Client: The target is an HdeA/HdeB family protein from Nitrobacteraceae.

Its sequence is: MKTRLIGAVATLLLLGATANAQTVTIDMRAVKCSQYLAMTPATSDKFSAWMSGWFSYQTNRTFVDLALHEKNVANVKDWCRSHQQASVMEGLQTTLGPK

The starting minibinder is: SVIEILEEMAAIIRTLRILLRMYKNGINPDEAEEEIQLYFIYFQQLLDEAEEELKSGDGEGLDEEEREEAEEAAEALKEILEELMEMFDELKSQ

Structure prediction before any mutation:
């Protein structure tokens, strides 16, 4: 029993007894800047659009300026380059908050 | 539970090995690349959750020895993921 967990890693990797629970569920609040910056353009656009919509709703805004959106994404990414271990949502609040 | 999180992390490792082989062999490489990145993110969040529960969760029904073994298992799985991330980075640079 006491050595079971060390052998359990090898067993889990070999057997995969619970492998069918592979629906990826990402907590968007915990997405780090380093992860965001490493995304492909297609994935980055999806995450950026989701976060933009979430932030707009939190601030009671239902209109969108797509050119401003692209500028805001660039500003968040710039903030993220120097804050790799911070959450992207922290970057949203910092860059889109009070001027 | 911590054990369920570790089981899911191990399942992700198995899926990542398949996706990396597909990527290396040019089988649906754009889709494989996107899925690999999403699984890296998901695994890292599961790892963070497991580490937090081990740090704060003495009441999870694990005695001290079991907690230490779970921590060793989480570290082993983390090291495997880091190797897969390096492999992926190397494949992308070719």
């Amino acid at each position: 029993m006491k050595t079971r967990l060390i052998g359990a890693v090898a067993t889990l990797l070999l057997l995969g007894a619970t492998a069918n629970a592979q629906t990826v569920t990402i907590d968007m609040r915990a997405v780090k800047c380093s992860q965001y910056l490493a995304m492909t353009p297609a994935t980055s656009d999806k995450f950026s659009a989701w976060m933009s919509g979430w932030f707009s709703y939190q601030t009671n805004r239902t209109f969108v300026d797509l050119a401003l959106h692209e500028k805001n994404v660039a500003n968040v990414k710039d903030w993220c380059r120097s804050h790799q271990q911070a959450s992207v949502m922290e970057g949203l609040q910092t860059t889109l908050g009070p001027k | 539970s911590v054990i369920e999180i570790l089981e899911e992390m191990a399942a992700i490792i198995r899926t990542l090995r398949i996706l990396l082989r597909m990527y290396k062999n040019g089988i649906n490489p754009d889709e494989a690349e996107e899925e690999i990145q999403l699984y890296f993110i998901y695994f890292q969040q599961l790892l963070d959750e497991a580490e937090e529960e081990l740090k704060s969760g003495d009441g999870e029904g694990l005695d001290e020895e079991e907690r230490e073994e779970a921590e060793e298992a989480a570290e082993a799985l983390k090291e495997i993921l880091e190797e897969l991330m390096e492999m992926f980075d190397e494949l992308k640079s070719q």

Consultant: Every structure and every change in binding here is computed by a model rather than measured.

Client: If the binder adopts E8S, E34I and I41N, are they worth keeping?

Consultant: No, predicted binding declines sharply. In the starting binder, E34 forms a salt bridge with target K46, I41 rests against target I26 and Q35, and E8 only grazes the target. The variant cannot be placed reliably. Losing the charge pair or putting a polar group against a hydrophobic surface may be responsible. The start remains the reference, our best design so far.

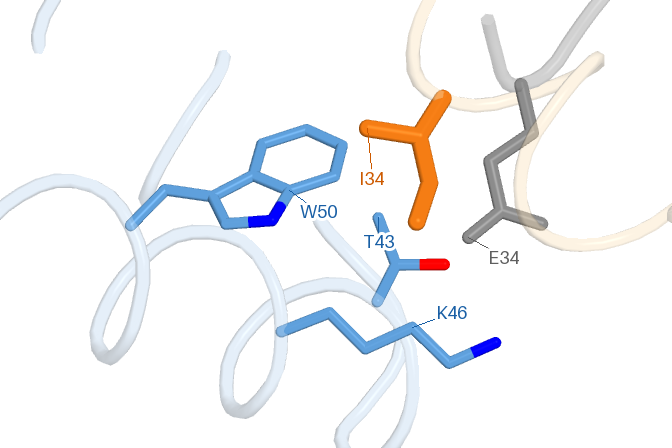
E34I near target T43, K46 and W50, with the old side chain gray, the new one orange and target residues blue. These views use one predicted model apiece and draw its polar contacts as dashes; some don't hold up in repeat predictions, and the text doesn't count them.

Client: Does the binder with E34D and E65Y bind more tightly than the reference?

Consultant: No, predicted binding is essentially unchanged, so neither is kept. The shorter aspartate trades the salt bridge to target K46 for hydrogen bonds to target T40 and T43, suggesting that the bridge is replaceable. Binder position 65 makes no lasting contact either way.

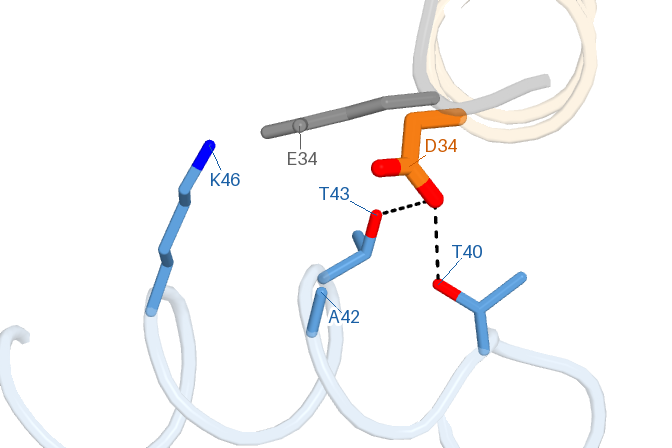
E34D beside target T40, A42, T43 and K46.

Client: Assess whether Y39L and Q45R damage binding.

Consultant: They do; modelled binding suffers badly. Binder Y39 lies against target V24 and hydrogen bonds to the backbone of target Q22. Binder Q45 sits on target I26 and D27, bonding to the latter's backbone. Leucine has no hydroxyl and arginine is longer than glutamine, so both bonds may fail, but the variant has no dependable placement to confirm it.

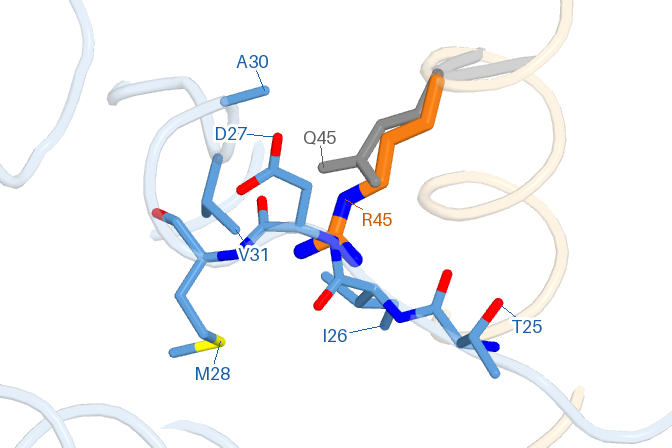
Q45R, with the variant laid onto the earlier design's pose, near target I26, D27 and A30.

Client: Do E7L, I12T and E49R confer improved recognition of the target?

Consultant: Yes, predicted recognition improves, and this becomes the reference. On binder helix 1, L7 keeps the contact with target L12 and adds target L15, a natural setting for a hydrophobic side chain. Binder T12 hydrogen bonds to target Q22, which isoleucine only brushes. Position 49 makes no steady contact, so the other two substitutions are likelier contributors, although none is isolated.

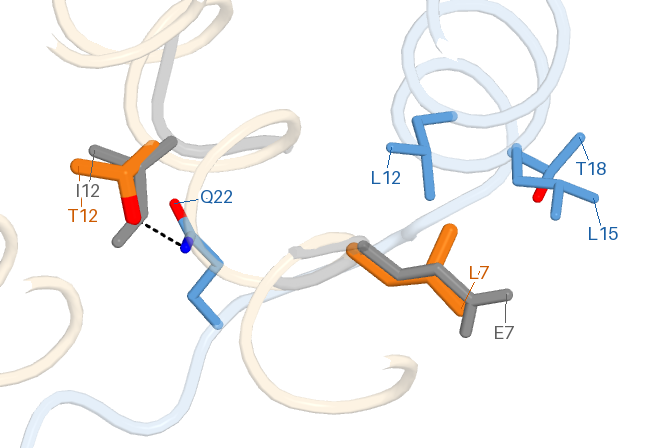
E7L and I12T with target L12, L15, T18 and Q22.

Client: Weaker or stronger: the binder with Y42R and E83D?

Consultant: Weaker, by prediction. On binder helix 2, Y42 covers target V24 and T25 and hydrogen bonds to the backbone of target T23. Arginine keeps the packing but moves the bond to target T25, while binder E8 loses its bond to target Q22. With position 83 off the interface, the lost tyrosine is the likelier cause.

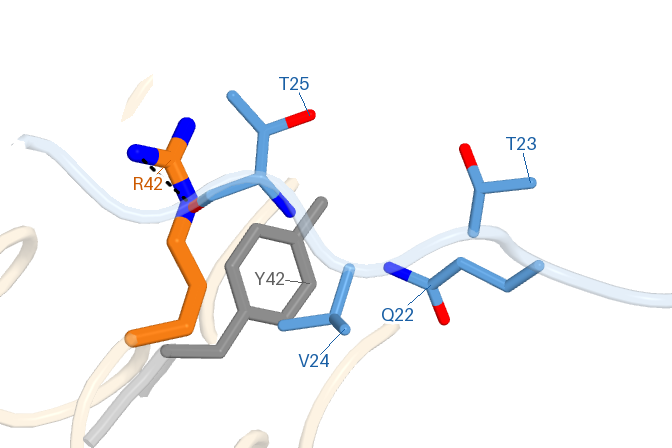
Y42R alongside target Q22, T23, V24 and T25.

Client: Do A10K, L38A and E72R cost us anything in binding?

Consultant: Yes, some computed binding is lost. Binder A10 nestles against target L12 and L13, and binder E72 against target L5; neither replacement holds those contacts. Binder L38 reaches target I26 and F47, whereas alanine scarcely reaches the target. A charge facing leucines and a shrunken hydrophobic side chain are both plausible penalties.

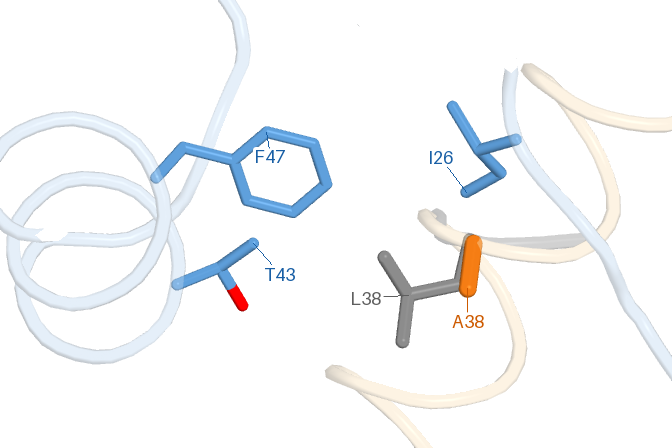
L38A near target I26, T43 and F47.

Client: Would I3V and E72A be worth keeping for binding purposes?

Consultant: Not especially; predicted binding barely changes, and the reference stays. Binder position 3 has no stable contact before or after. A72 gives up the contact with target L5, which therefore seems dispensable and an unlikely explanation for the previous step.

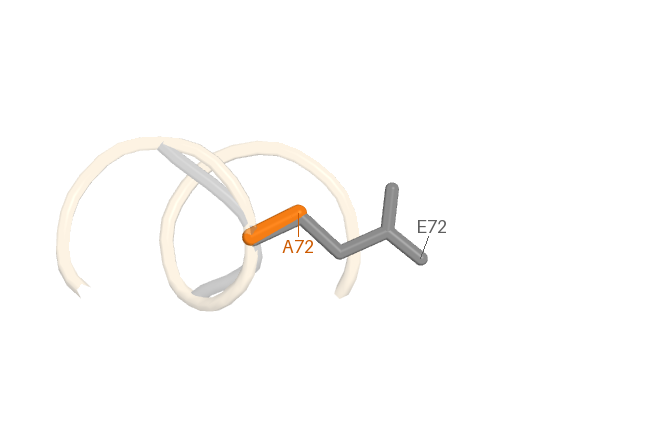
E72A, with the old binder laid onto the new pose and no target residue close enough to draw.

Client: Does the variant with E34V and L38I bind the target more tightly than the reference?

Consultant: Yes, it is predicted to bind more tightly, and both substitutions carry forward. Binder V34 replaces the salt bridge with packing against target A42 and K46, whose long side chain offers hydrocarbon as well as charge. Binder I38 retains target I26 and F47. Nearby, binder E33 and Q37 gain hydrogen bonds to target T40. Helix 2 may be seated better, though neither substitution can take sole credit.

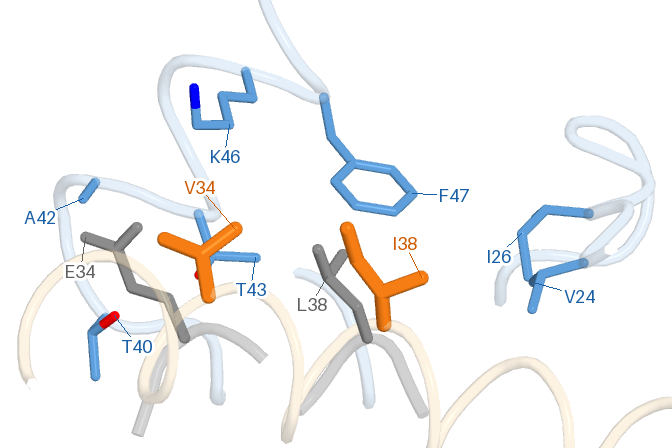
E34V and L38I among target I26, A42, K46 and F47.

Client: Do A10K, Y39F and Y42F improve recognition?

Consultant: No, modelled recognition worsens. Lysine at binder position 10 again loses target L13. Both phenylalanines still meet target V24, but without the hydroxyl, F42 cannot bond to the backbone of target T23. The lysine, the missing hydroxyls or both could account for the decline.

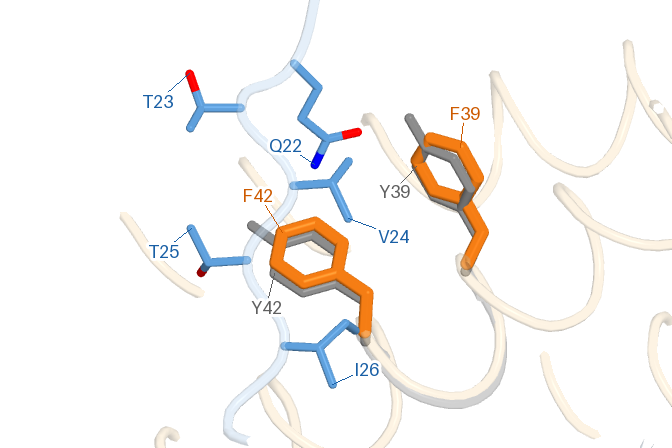
Y42F and Y39F beside target Q22 through I26.

Client: Is the binder weaker or stronger with I13V, T15Q and Q37D?

Consultant: Weaker in the predictions. The smaller V13 no longer holds target L13, and Q15 loses threonine's hydrogen bond to target Q22. Binder D37 preserves glutamine's contacts with target T40 and T43, although binder E33 loses its bond to T40 and binder I41 leaves target F47. The damage may be spread over both helices.

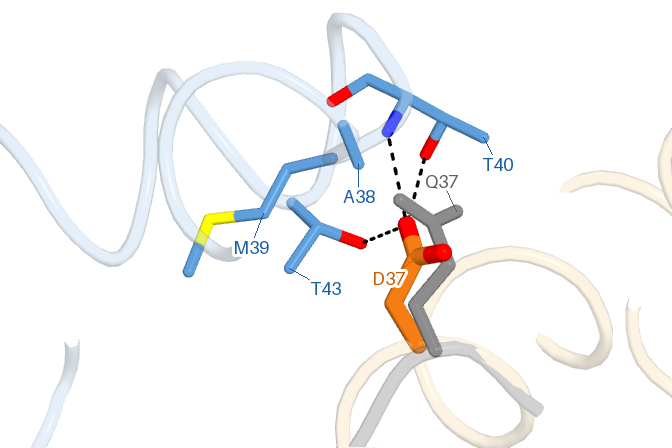
Q37D with target A38, M39, T40 and T43.

Client: Is there a binding cost to E33A and L77I?

Consultant: Yes, predicted binding drops. Binder E33 lies against target T40 and hydrogen bonds to it, and alanine does neither. On helix 3, L77 touches target V9, but the differently branched isoleucine does not stay in contact. Binder A10 also loses target L13, so several small losses may be adding up.

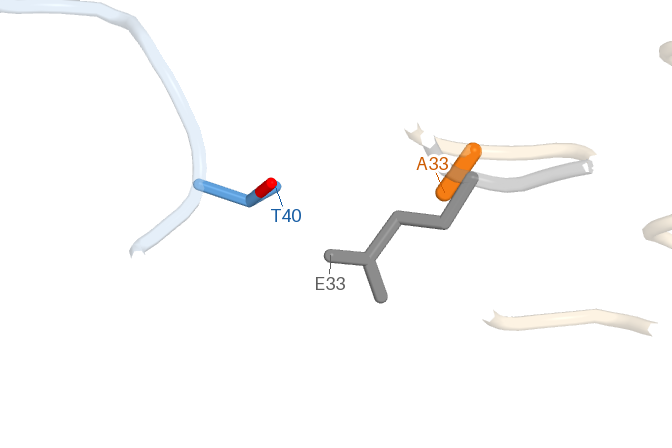
E33A next to target T40.

Client: If we adopt R14Q, I18A and K92R, do they earn their place?

Consultant: Not especially; computed binding hardly moves, so they are left out. Binder Q14 keeps arginine's contact with target G16 and adds bonds to the backbone of target L12 and L13. Binder R92 settles against target T40, while position 18 remains uninvolved. Losses elsewhere, including the bond from binder E33 to T40, may offset the additions.

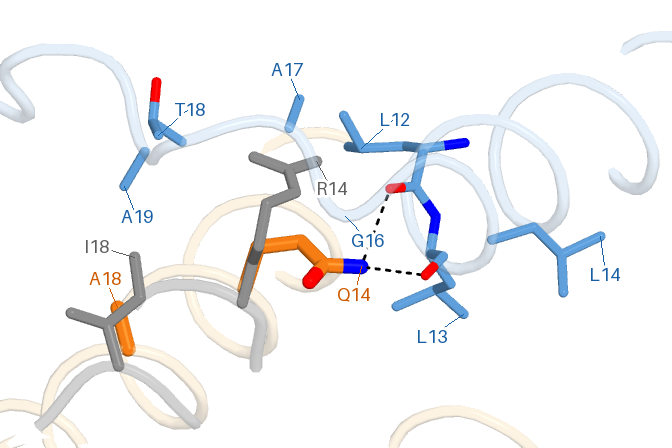
R14Q and I18A near target L12, L13, G16 and A17.

Client: With T12L, E33L and Q45F, does the binder hold the target more tightly than the reference does?

Consultant: No; predicted binding is far weaker. The original side chains hydrogen bond to target Q22, T40 and the backbone of D27, respectively, and none of these hydrophobic replacements can do that. This is a chemical inference only, since no trustworthy arrangement of the complex emerges.

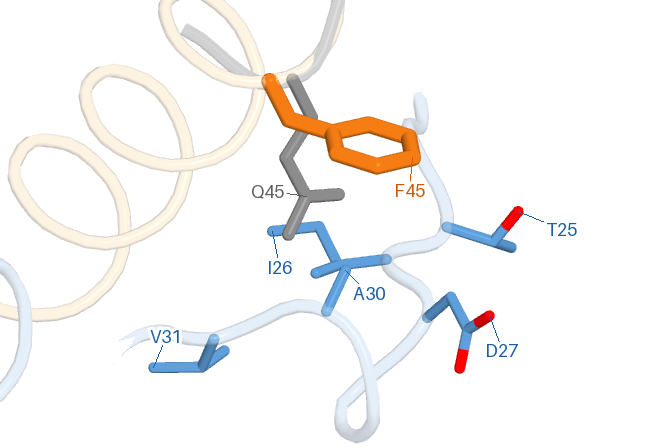
Q45F near target I26, D27, A30 and V31.

Client: Assess whether L7V and Y42L harm binding.

Consultant: They do; binding is expected to suffer. The shorter V7 loses target L12. Binder L42 keeps target V24 but gives up target I26 and the bond to the backbone of target T23. Both replacements are hydrophobic, which suggests that reach and shape matter too.

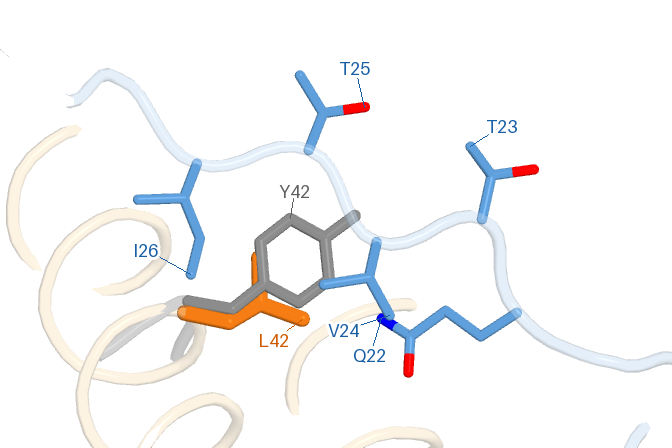
Y42L beside target T23, V24 and I26.

Client: Do L7G, E33D and Y42L give better recognition of the target?

Consultant: No, predicted recognition worsens greatly. Binder L42 again keeps only target V24, and G7 merely skims target L12, while D33 retains the contacts with target T40. Binder E8 and T15 both lose their bonds to target Q22. Glycine may loosen helix 1, which could explain a larger drop than in the previous step, though E33D may contribute.

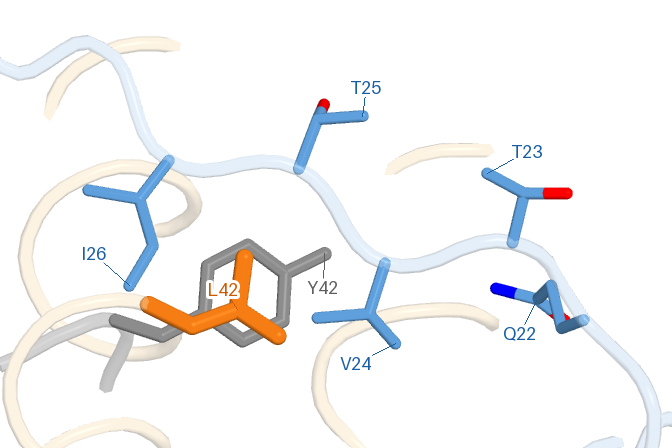
Y42L with the target segment from Q22 to I26.

Client: Weaker or stronger: the binder with E8K and A11K?

Consultant: Neither, by prediction, and the reference stands. Binder position 8 still bonds to target Q22, now through a backbone interaction, and position 11 only brushes that residue either way. Binder T15 loses its bond to Q22, so that bond alone appears not to be essential.

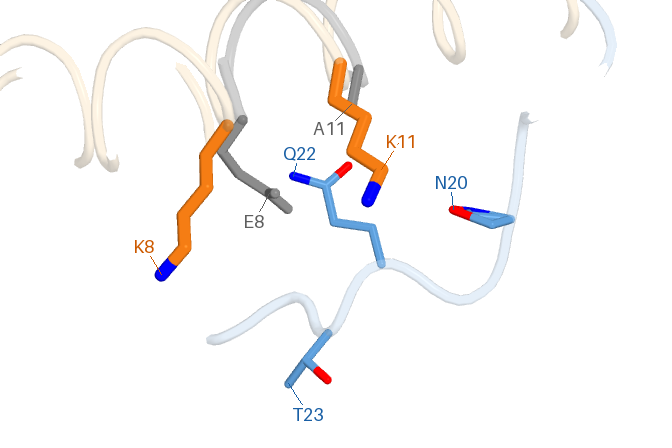
E8K and A11K near target N20, Q22 and T23.

Client: Do Y42I and L77N cost us anything?

Consultant: Yes, a great deal of modelled binding is lost. Binder I42 still meets target V24 and I26 but cannot bond to target T23, and N77 loses target V9. Binder E8, T12 and T15 all stop bonding to target Q22. Those indirect losses hint at a wider shift, perhaps because polar asparagine disturbs how the binder's helices fit together.

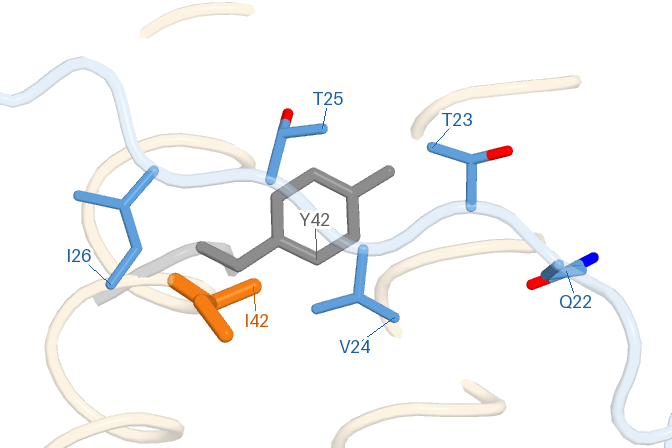
Y42I alongside target T23, V24 and I26.

Client: Would T15S and Q45G be worth adopting?

Consultant: No, predicted binding declines steeply. Binder S15 preserves the hydrogen bond to target Q22, whereas G45 loses both the packing and the backbone bond at target D27. Binder Y42 also slips off target I26. Q45G is the likelier cause, as glycine removes the side chain and tends to destabilize a helix.

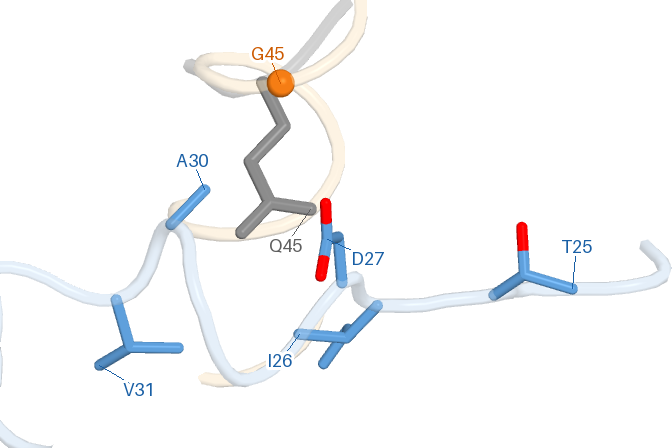
Q45G near target I26, D27, A30 and V31.

Client: Which design comes out best overall?

Consultant: The one carrying E7L, I12T, E34V, L38I and E49R. It is predicted to bind far better than the start, with a confidently modelled interface.

Its sequence is: SVIEILLEMAATIRTLRILLRMYKNGINPDEAEVEIQIYFIYFQQLLDRAEEELKSGDGEGLDEEEREEAEEAAEALKEILEELMEMFDELKSQ

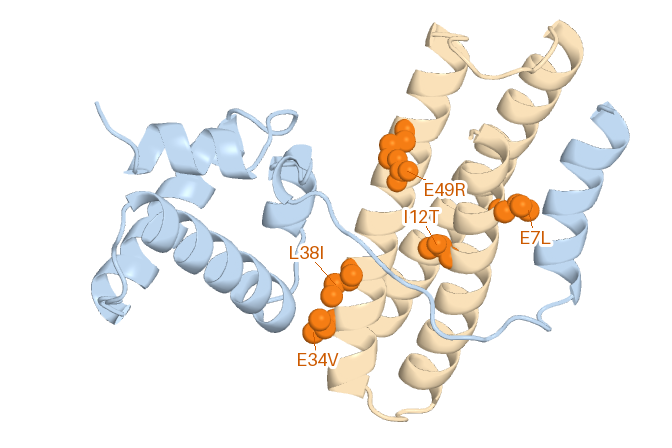
The whole final complex, with the target pale blue, the binder pale orange and side chains that differ from the start as orange spheres.

Client: What does this target want from a binder?

Consultant: The predictions favor hydrophobic packing bordered by hydrogen bonds. On binder helix 2, that means I38 and I41 against target I26 and F47, V34 against target A42 and K46, and Y39 against target V24. Polar E33 and Q37 engage target T40, while Y42 and Q45 bond to the target backbone at T23 and D27. Every variant replacing Y42 or Q45 fares worse, though always with other substitutions present.

On helix 1, they favor leucine at position 7 for target L12, small A10 and hydrophobic I13 for target L13, and hydrogen bonding side chains such as T12 around target Q22. Helix 3 adds L77 against target V9.

They argue against lysine at binder position 10, against shrinking positions 7 or 38, against glycine in the contacting helices, and against swapping the polar groups at 12, 33, 42 and 45 for purely hydrophobic ones. Because the substitutions come in groups, each of these preferences remains an inference.